User: The target is a guanylate kinase-like domain-containing protein from Bacillales.

Target sequence: MGKPYIFIFTGTSGSGRKSAAHKALQNTGIAHIPSCTDRPPRSQERPDMDYRYVTKEQFDQLNQEGFFTESVKIDQHRYGIGKRYLDLAGLAGNSVYLILNREGSDTICKLYGDRVIRIFLYVDKKTVLERLESKGTNYEIIDSYLSHYSEEVTYRKSCEHVIENISLEQTIKQIKTIVDSYFQPS

Starting binder: SERKRIIKYHEAQIKLLEKRLKDDDVSLESRLYMKQAIQLLRAAIINRKNNPGEKVEDTEYDDLMEMVKKVMGIDKEEIEKLLREVVQ

Predicted structure:
């Protein structure tokens, strides 16, 4: 019996990791575990596929009950993964995938060790800069992106796989190839 | 085929969970875990469909049955009875 894996899609801001991960894996035998959030859904988002949406009061209740492994606050909204979700997946013998920032990724790594496979997606810094400059983006905004990018990209050294997202089609193919390599017969 | 029977059992487990989710007395925590169980069962169906040559002696079924039992909070015997009725 091979142990079930936890694939974490992480990366730089704007890397397209949600779209790439879902398109590669959404209708496969590797289930997504969406985070819970007290943010309202956006028009393009699908409940229970992108996030599990709860009210602020419900998030408080779940927090008090110890439901989350860890919650993070981004802007004025909170995100968390149910503590038992990964245990249920392990009981079921399922590999799963998560879409997390660095903080969430590190937390899951600490809890689950060598079951965790991190796939870091990025868009090249030069490409990001060229896009921002071509749009006439304000200097302060460009500086913020570049500073954030430099810090975010250092995380790739900790990740098992790194993918530059140049074309969505090729990125999907690379994700599938990486993930499939963990299920090859021995 | 045994593969098709196992798929039918997983489909029945999803139906039981979906029916339970409609009940007013299900706590928020239980609702969230039932939704996750449904996603895990859907993934198991896809795995079974994509791997037609795999043998049916698969502890995955027993593990998924135990998961559904824990999430629903009812006896193993009762859940198996309900599943047999849906599969028939």
């Amino acid at each position: 019996m091979g142990k079930p894996y936890i694939f974490i899609f992480t990366g730089t801001s704007g890397s397209g990791r949600k779209s790439a991960a879902h398109k590669a894996l959404q209708n496969t035998g590797i289930a997504h575990i969406p985070s819970c959030t007290d943010r309202p859904p956006r028009s393009q988002e699908r409940p229970d596929m992108d996030y599990r949406y709860v009210t602020k009061e419900q998030f408080d209740q779940l927090n008090q009950e110890g439901f989350f492994t860890e919650s993070v606050k981004i802007d004025q909204h909170r995100y968390g993964i149910g503590k038992r979700y990964l245990d249920l997946a392990g009981l079921a013998g399922n590999s799963v995938y998560l879409i997390l920032n660095r903080e969430g990724s590190d937390t899951i790594c600490k809890l689950y060790g060598d079951r965790v496979i991190r796939i870091f997606l990025y868009v090249d810094k030069k490409t990001v800069l060229e896009r921002l400059e071509s749009k006439g983006t304000n200097y302060e905004i460009i500086d913020s992106y570049l500073s954030h990018y430099s810090e975010e990209v250092t995380y790739r050294k900790s990740c098992e796989h790194v993918i530059e997202n140049i074309s969505l089609e090729q990125t999907i193919k690379q994700i599938k190839t990486i993930v499939d390599s963990y299920f090859q017969p021995s | 085929s045994e593969r098709k029977r196992i798929i039918k059992y997983h489909e029945a487990q999803i139906k039981l969970l979906e029916k339970r989710l409609k009940d007013d007395d299900v706590s928020l925590e239980s609702r969230l875990y039932m939704k996750q169980a449904i996603q895990l069962l859907r993934a198991a169906i896809i795995n079974r469909k994509n791997n037609p040559g795999e043998k049916v002696e698969d502890t995955e079924y027993d593990d998924l049955m135990e998961m559904v039992k824990k999430v629903m909070g009812i006896d193993k015997e009762e859940i198996e009875k309900l599943l047999r009725e849906v599969v028939q």

Expert: All structures and outcomes here come from computation, not from experiment.

User: If the first candidate swaps binder arginine 84 to lysine, what outcome would you anticipate?

Expert: A predicted improvement, making it the running best. Neither side chain, on helix 4, steadily touches the target. Elsewhere, binder Glu54 gains a hydrogen bond to the target's Met1 backbone, and binder Gln39 loses one to its His32 backbone. That exchange doesn't clearly explain the gain.

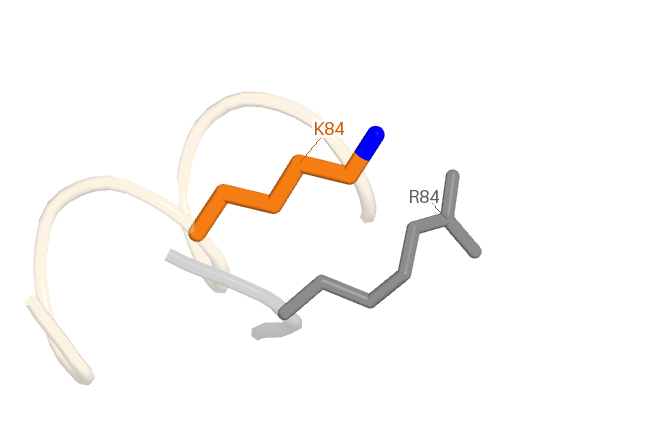
Arginine 84 to lysine, with the old binder overlaid on the new pose, the old side chain gray and the new orange; target residues, blue in close-ups, are too distant to appear. Dashes in these pictures mark polar contacts in a single prediction; the text counts only contacts that most of the models share.

User: Keeping Lys84, does glutamate 11 to lysine hurt or help?

Expert: It hurts predicted binding. This reverses a charge on helix 1, but neither residue has a lasting target contact, so the interface offers no explanation.

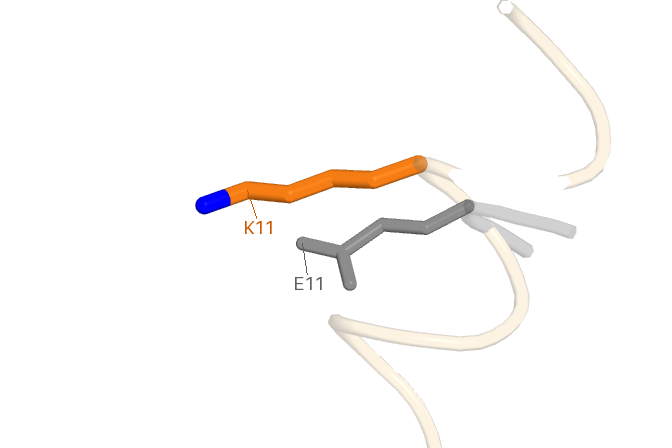
Glutamate 11 to lysine, with no target residue nearby.

User: Is glutamate 66 to methionine stronger or weaker than the running best?

Expert: Weaker, by prediction. Glu66 on helix 3 rests against target Leu91, whereas methionine, though more hydrophobic, finds no steady partner. Binder Lys70 also leaves that leucine, and binder Glu54 loses its hydrogen bond, suggesting a looser fit.

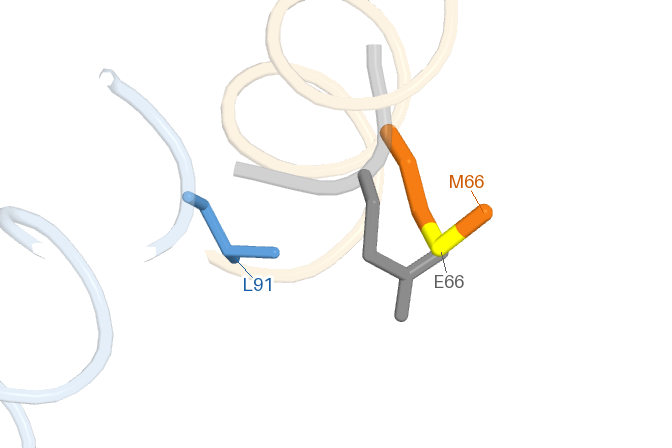
Glutamate 66 to methionine, with target Leu91.

User: Should glutamate 54 to proline count as a gain in binding?

Expert: No, it is predicted to lose binding. This loop glutamate touches target Met1 and hydrogen-bonds to its backbone; proline does neither. Binder Leu32 gains a backbone hydrogen bond to target Tyr85, while binder Lys70 leaves target Leu91. Proline's rigidity may suit the loop poorly.

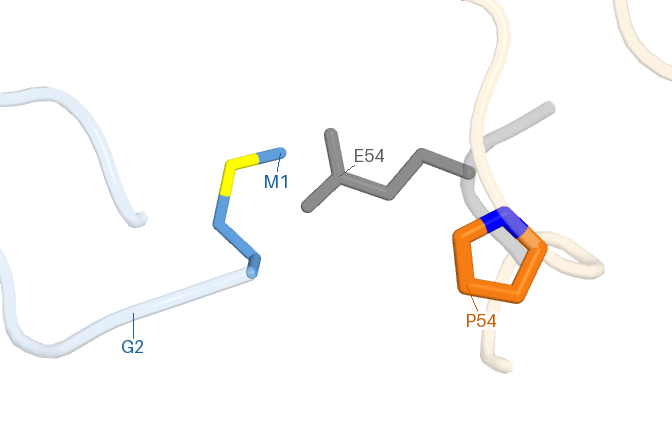
Glutamate 54 to proline, with target Met1 and Gly2.

User: What would you expect from lysine 35 to phenylalanine?

Expert: A large predicted decline. Lys35 on helix 2 forms a salt bridge with target Asp48. The ring lies against target Arg52 instead, and binder Gln36 and Gln39 lose hydrogen bonds to target Arg52 and the Asp48 backbone, respectively. It probably disrupts a polar network.

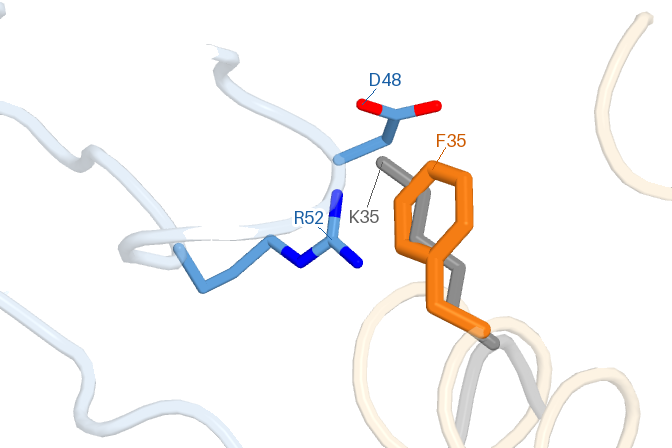
Lysine 35 to phenylalanine, with target Asp48 and Arg52.

User: Does tyrosine 33 to leucine help or hurt?

Expert: Neither, in the predictions, so tyrosine stays. On helix 2, it meets target Phe67, Arg84, Tyr85 and Leu88. Leucine keeps all but Leu88, and binder Glu29 gains a salt bridge to target Arg84. The ring appears dispensable.

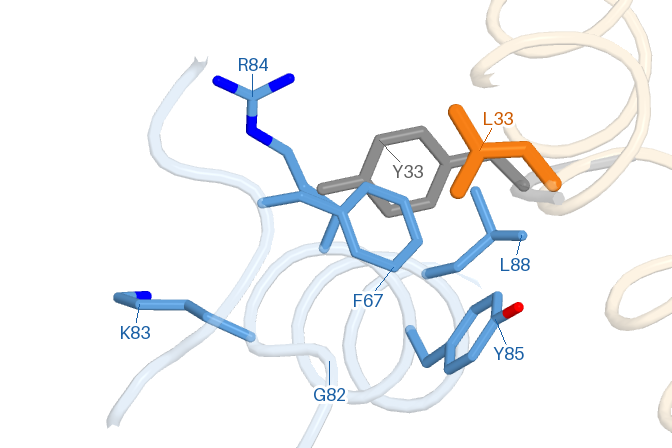
Tyrosine 33 to leucine, with target Phe67, Arg84, Tyr85 and Leu88.

User: Does asparagine 47 to phenylalanine make a stronger binder or a weaker one?

Expert: A weaker one, as modelled. Asn47 on helix 2 sits against target Met1 and Gly29, while phenylalanine only grazes target Thr28 and Gly29. Binder Gln36 and Leu40 also lose hydrogen bonds, though binder Asn50 gains one. The target's loop seems to offer no pocket for a ring.

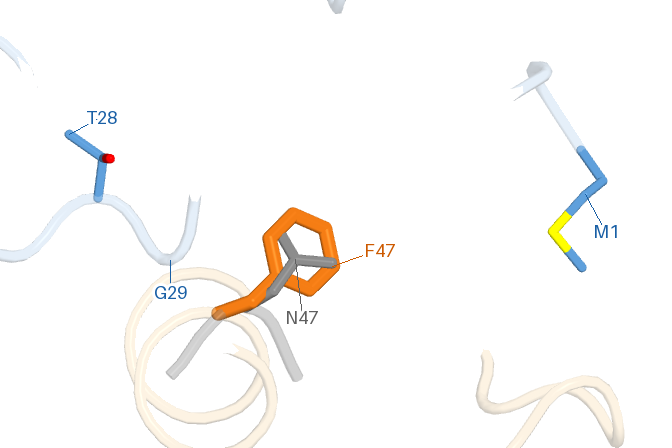
Asparagine 47 to phenylalanine, with target Met1, Thr28 and Gly29.

User: Is leucine 32 to threonine a gain-of-binding swap?

Expert: No, predicted binding falls sharply. Leu32 on helix 2 nestles among target Arg52, Leu62 and Phe67. With the shorter, more polar threonine, the binder cannot be placed reliably, which suggests that leucine is a hydrophobic anchor.

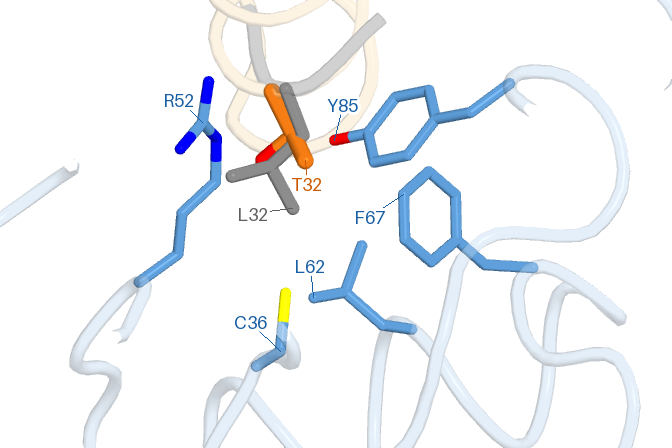
Leucine 32 to threonine, with target Cys36, Arg52, Leu62, Phe67 and Tyr85.

User: What outcome would you anticipate for lysine 35 to leucine?

Expert: A predicted decline, though smaller than with phenylalanine. Leucine likewise trades the salt bridge with target Asp48 for contact with target Arg52, which loses its hydrogen bond to binder Gln36. The missing positive charge is a likely common cause.

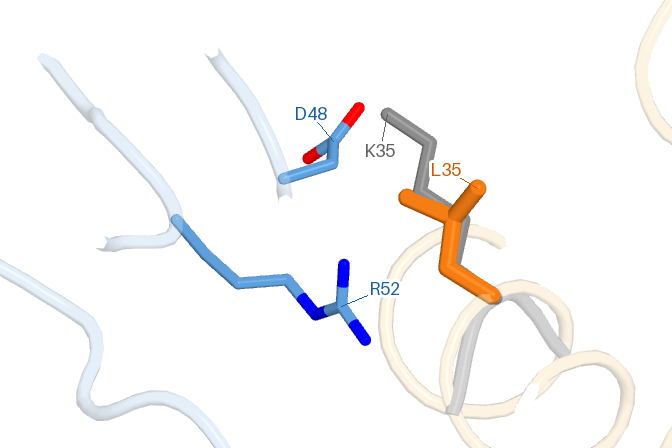
Lysine 35 to leucine, with target Asp48 and Arg52.

User: Say whether leucine 28 to phenylalanine hurts or helps.

Expert: It hurts predicted binding greatly. Both residues meet target Gln58 and Leu62 from the start of helix 2. However, binder Glu29 moves from target Phe67 to Leu62, and binder Lys70 and Val71 lose their hold on target Leu91 and Leu88. The bulkier ring may push the binder out of position.

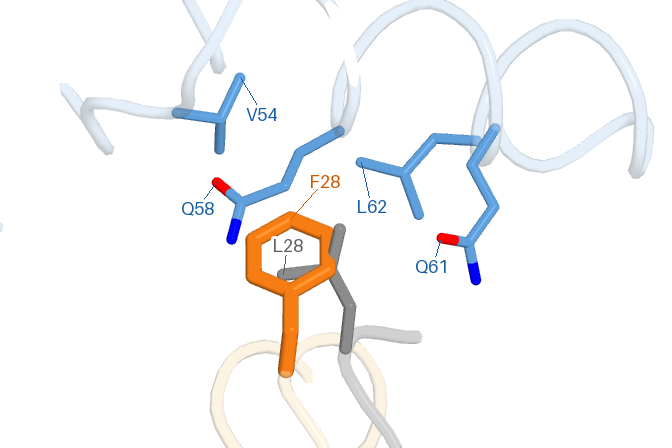
Leucine 28 to phenylalanine, with target Val54, Gln58, Gln61 and Leu62.

User: Is tyrosine 33 to isoleucine stronger or weaker than the running best?

Expert: It is computed to be weaker. Isoleucine keeps tyrosine's partners, and binder Glu29 again pairs with target Arg84, but binder Glu54 and Lys70 lose contacts. Since leucine is tolerated, branching near the backbone may be the problem, as it suits helices less well.

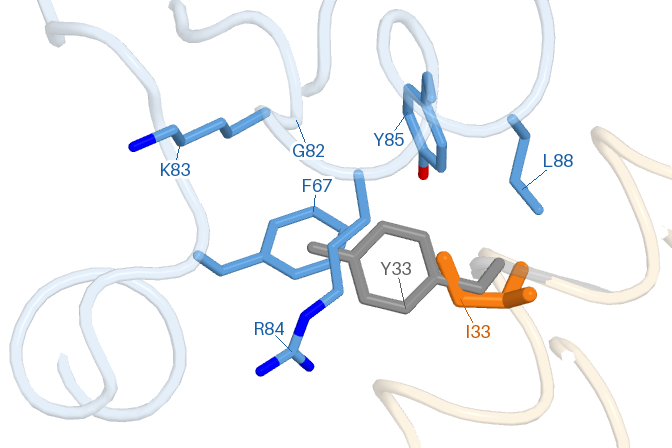
Tyrosine 33 to isoleucine, with target Phe67, Arg84, Tyr85 and Leu88.

User: Does glutamine 13 to leucine gain binding?

Expert: Yes, it is predicted to, and this candidate becomes the running best. Neither residue, on helix 1, steadily touches the target, and binder Glu54 even loses its hydrogen bond to target Met1. Leucine might stabilize the binder's own fold, but the contacts don't account for the gain.

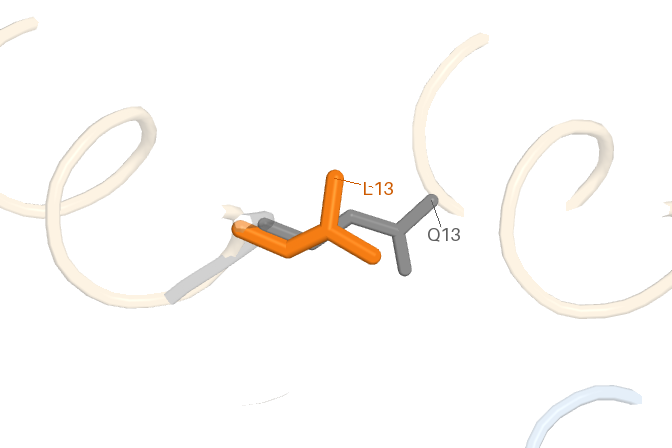
Glutamine 13 to leucine, with no target residue nearby.

User: With Lys84 and Leu13 carried forward, what would you expect from alanine 44 to serine?

Expert: Essentially no predicted change, so alanine stays. From helix 2, it only brushes target Ala92 and Asn94. Serine hydrogen-bonds to the Ala92 backbone and to Asn94, but these bonds may merely replace ones made with water.

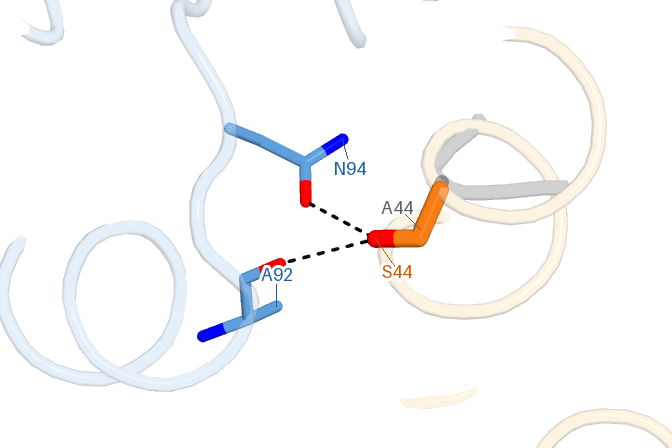
Alanine 44 to serine, with target Ala92 and Asn94.

User: Does methionine 67 to lysine hurt or help?

Expert: It hurts severely, by prediction. Met67 on helix 3 covers target Leu88 and Leu91. Lysine retains only Leu91, from which binder Asp63, Glu66 and Lys70 all withdraw. A charge probably fits this hydrophobic patch badly.

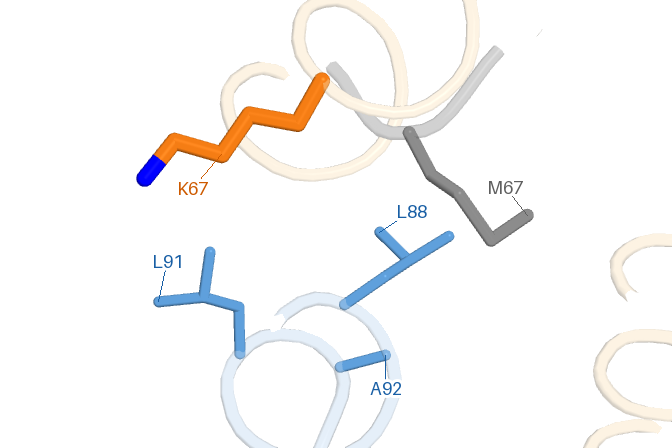
Methionine 67 to lysine, with target Leu88, Leu91 and Ala92.

User: Is lysine 70 to methionine a stronger candidate or a weaker one?

Expert: Neither; its predicted binding is equivalent, and lysine stays. This helix 3 position exchanges contact with target Leu91 for target Arg84 and Leu88. So losing Lys70's contact, as several weaker candidates do, need not be harmful in itself.

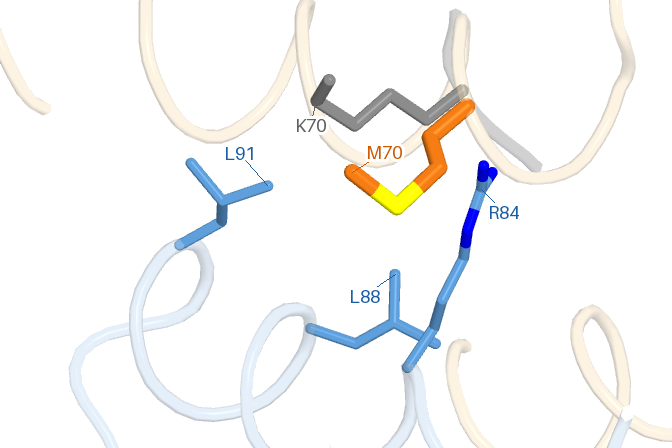
Lysine 70 to methionine, with target Arg84, Leu88 and Leu91.

User: Should aspartate 63 to asparagine be considered a gain?

Expert: No, it is predicted to be neutral and is not kept. Both similarly shaped residues touch target Leu91 from helix 3, so the charge seems unimportant. Binder Lys70 comes near the like-charged target Arg84, without evident net cost.

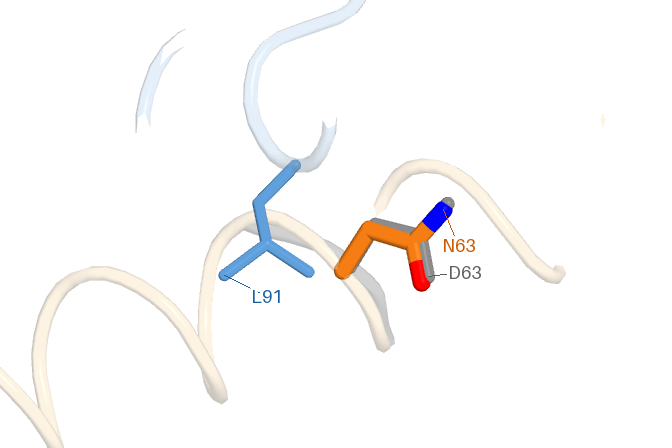
Aspartate 63 to asparagine, with target Leu91.

User: What would you anticipate from tyrosine 33 to aspartate?

Expert: Essentially no change in predicted binding, so tyrosine remains. Aspartate gives up the ring's packing against target Phe67, Arg84 and Tyr85, but forms a salt bridge with that arginine. Binder Leu32 also gains a backbone hydrogen bond to target Tyr85. These polar gains plausibly offset the loss.

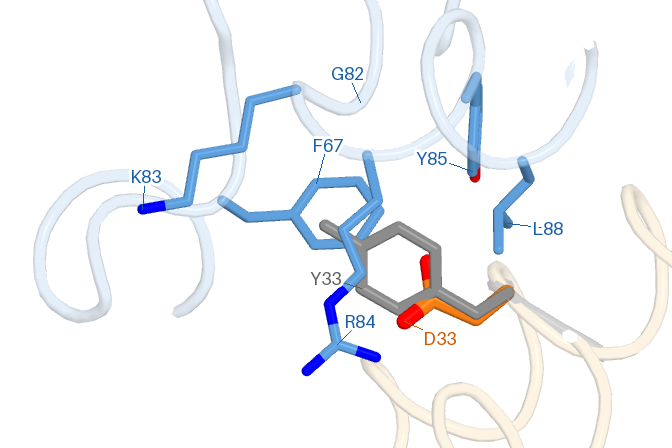
Tyrosine 33 to aspartate, with target Phe67, Arg84 and Tyr85.

User: Does lysine 35 to arginine help or hurt?

Expert: Neither, as computed. Arginine preserves the salt bridge with target Asp48, although it approaches the positive target Arg52, and binder Gln36 and Ile46 each lose a contact. Set beside phenylalanine and leucine, this supports a need for positive charge here.

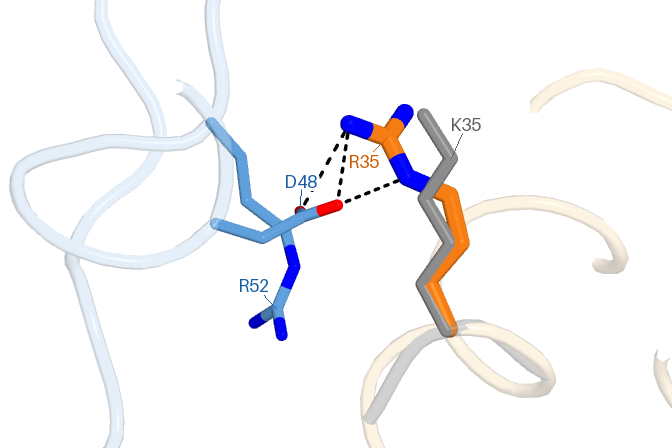
Lysine 35 to arginine, with target Asp48 and Arg52.

User: Which design is best overall?

Expert: The one combining arginine 84 to lysine with glutamine 13 to leucine. It is predicted to bind far better than the start, with a confidently modelled interface, although neither swap makes steady target contact.

Final binder: SERKRIIKYHEALIKLLEKRLKDDDVSLESRLYMKQAIQLLRAAIINRKNNPGEKVEDTEYDDLMEMVKKVMGIDKEEIEKLLKEVVQ

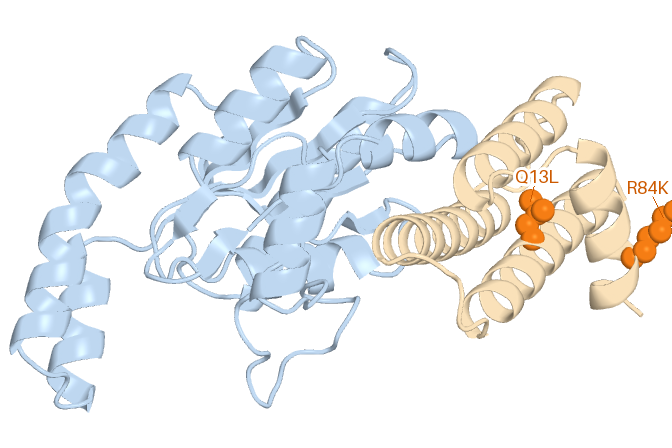
The final complex, with the target pale blue, the binder pale orange and the changed side chains as orange spheres.

User: What does this target want from a binder?

Expert: The predictions favor an interface carried by binder helices 2 and 3. They favor leucine at 32 against target Leu62 and Phe67, leucine at 28 beside target Gln58 and Leu62, and hydrophobic methionine at 67 over target Leu88 and Leu91. Position 35 does best with a positive side chain for target Asp48, while binder Gln36 and Gln39 hydrogen-bond to target Arg52 nearby.

Position 33 accepts tyrosine, leucine or aspartate, and positions 44, 63 and 70 tolerate the swaps tried. The predictions argue against phenylalanine at 28 or 47, threonine at 32, isoleucine at 33, hydrophobic residues at 35, proline at 54, methionine at 66, and lysine at 11 or 67.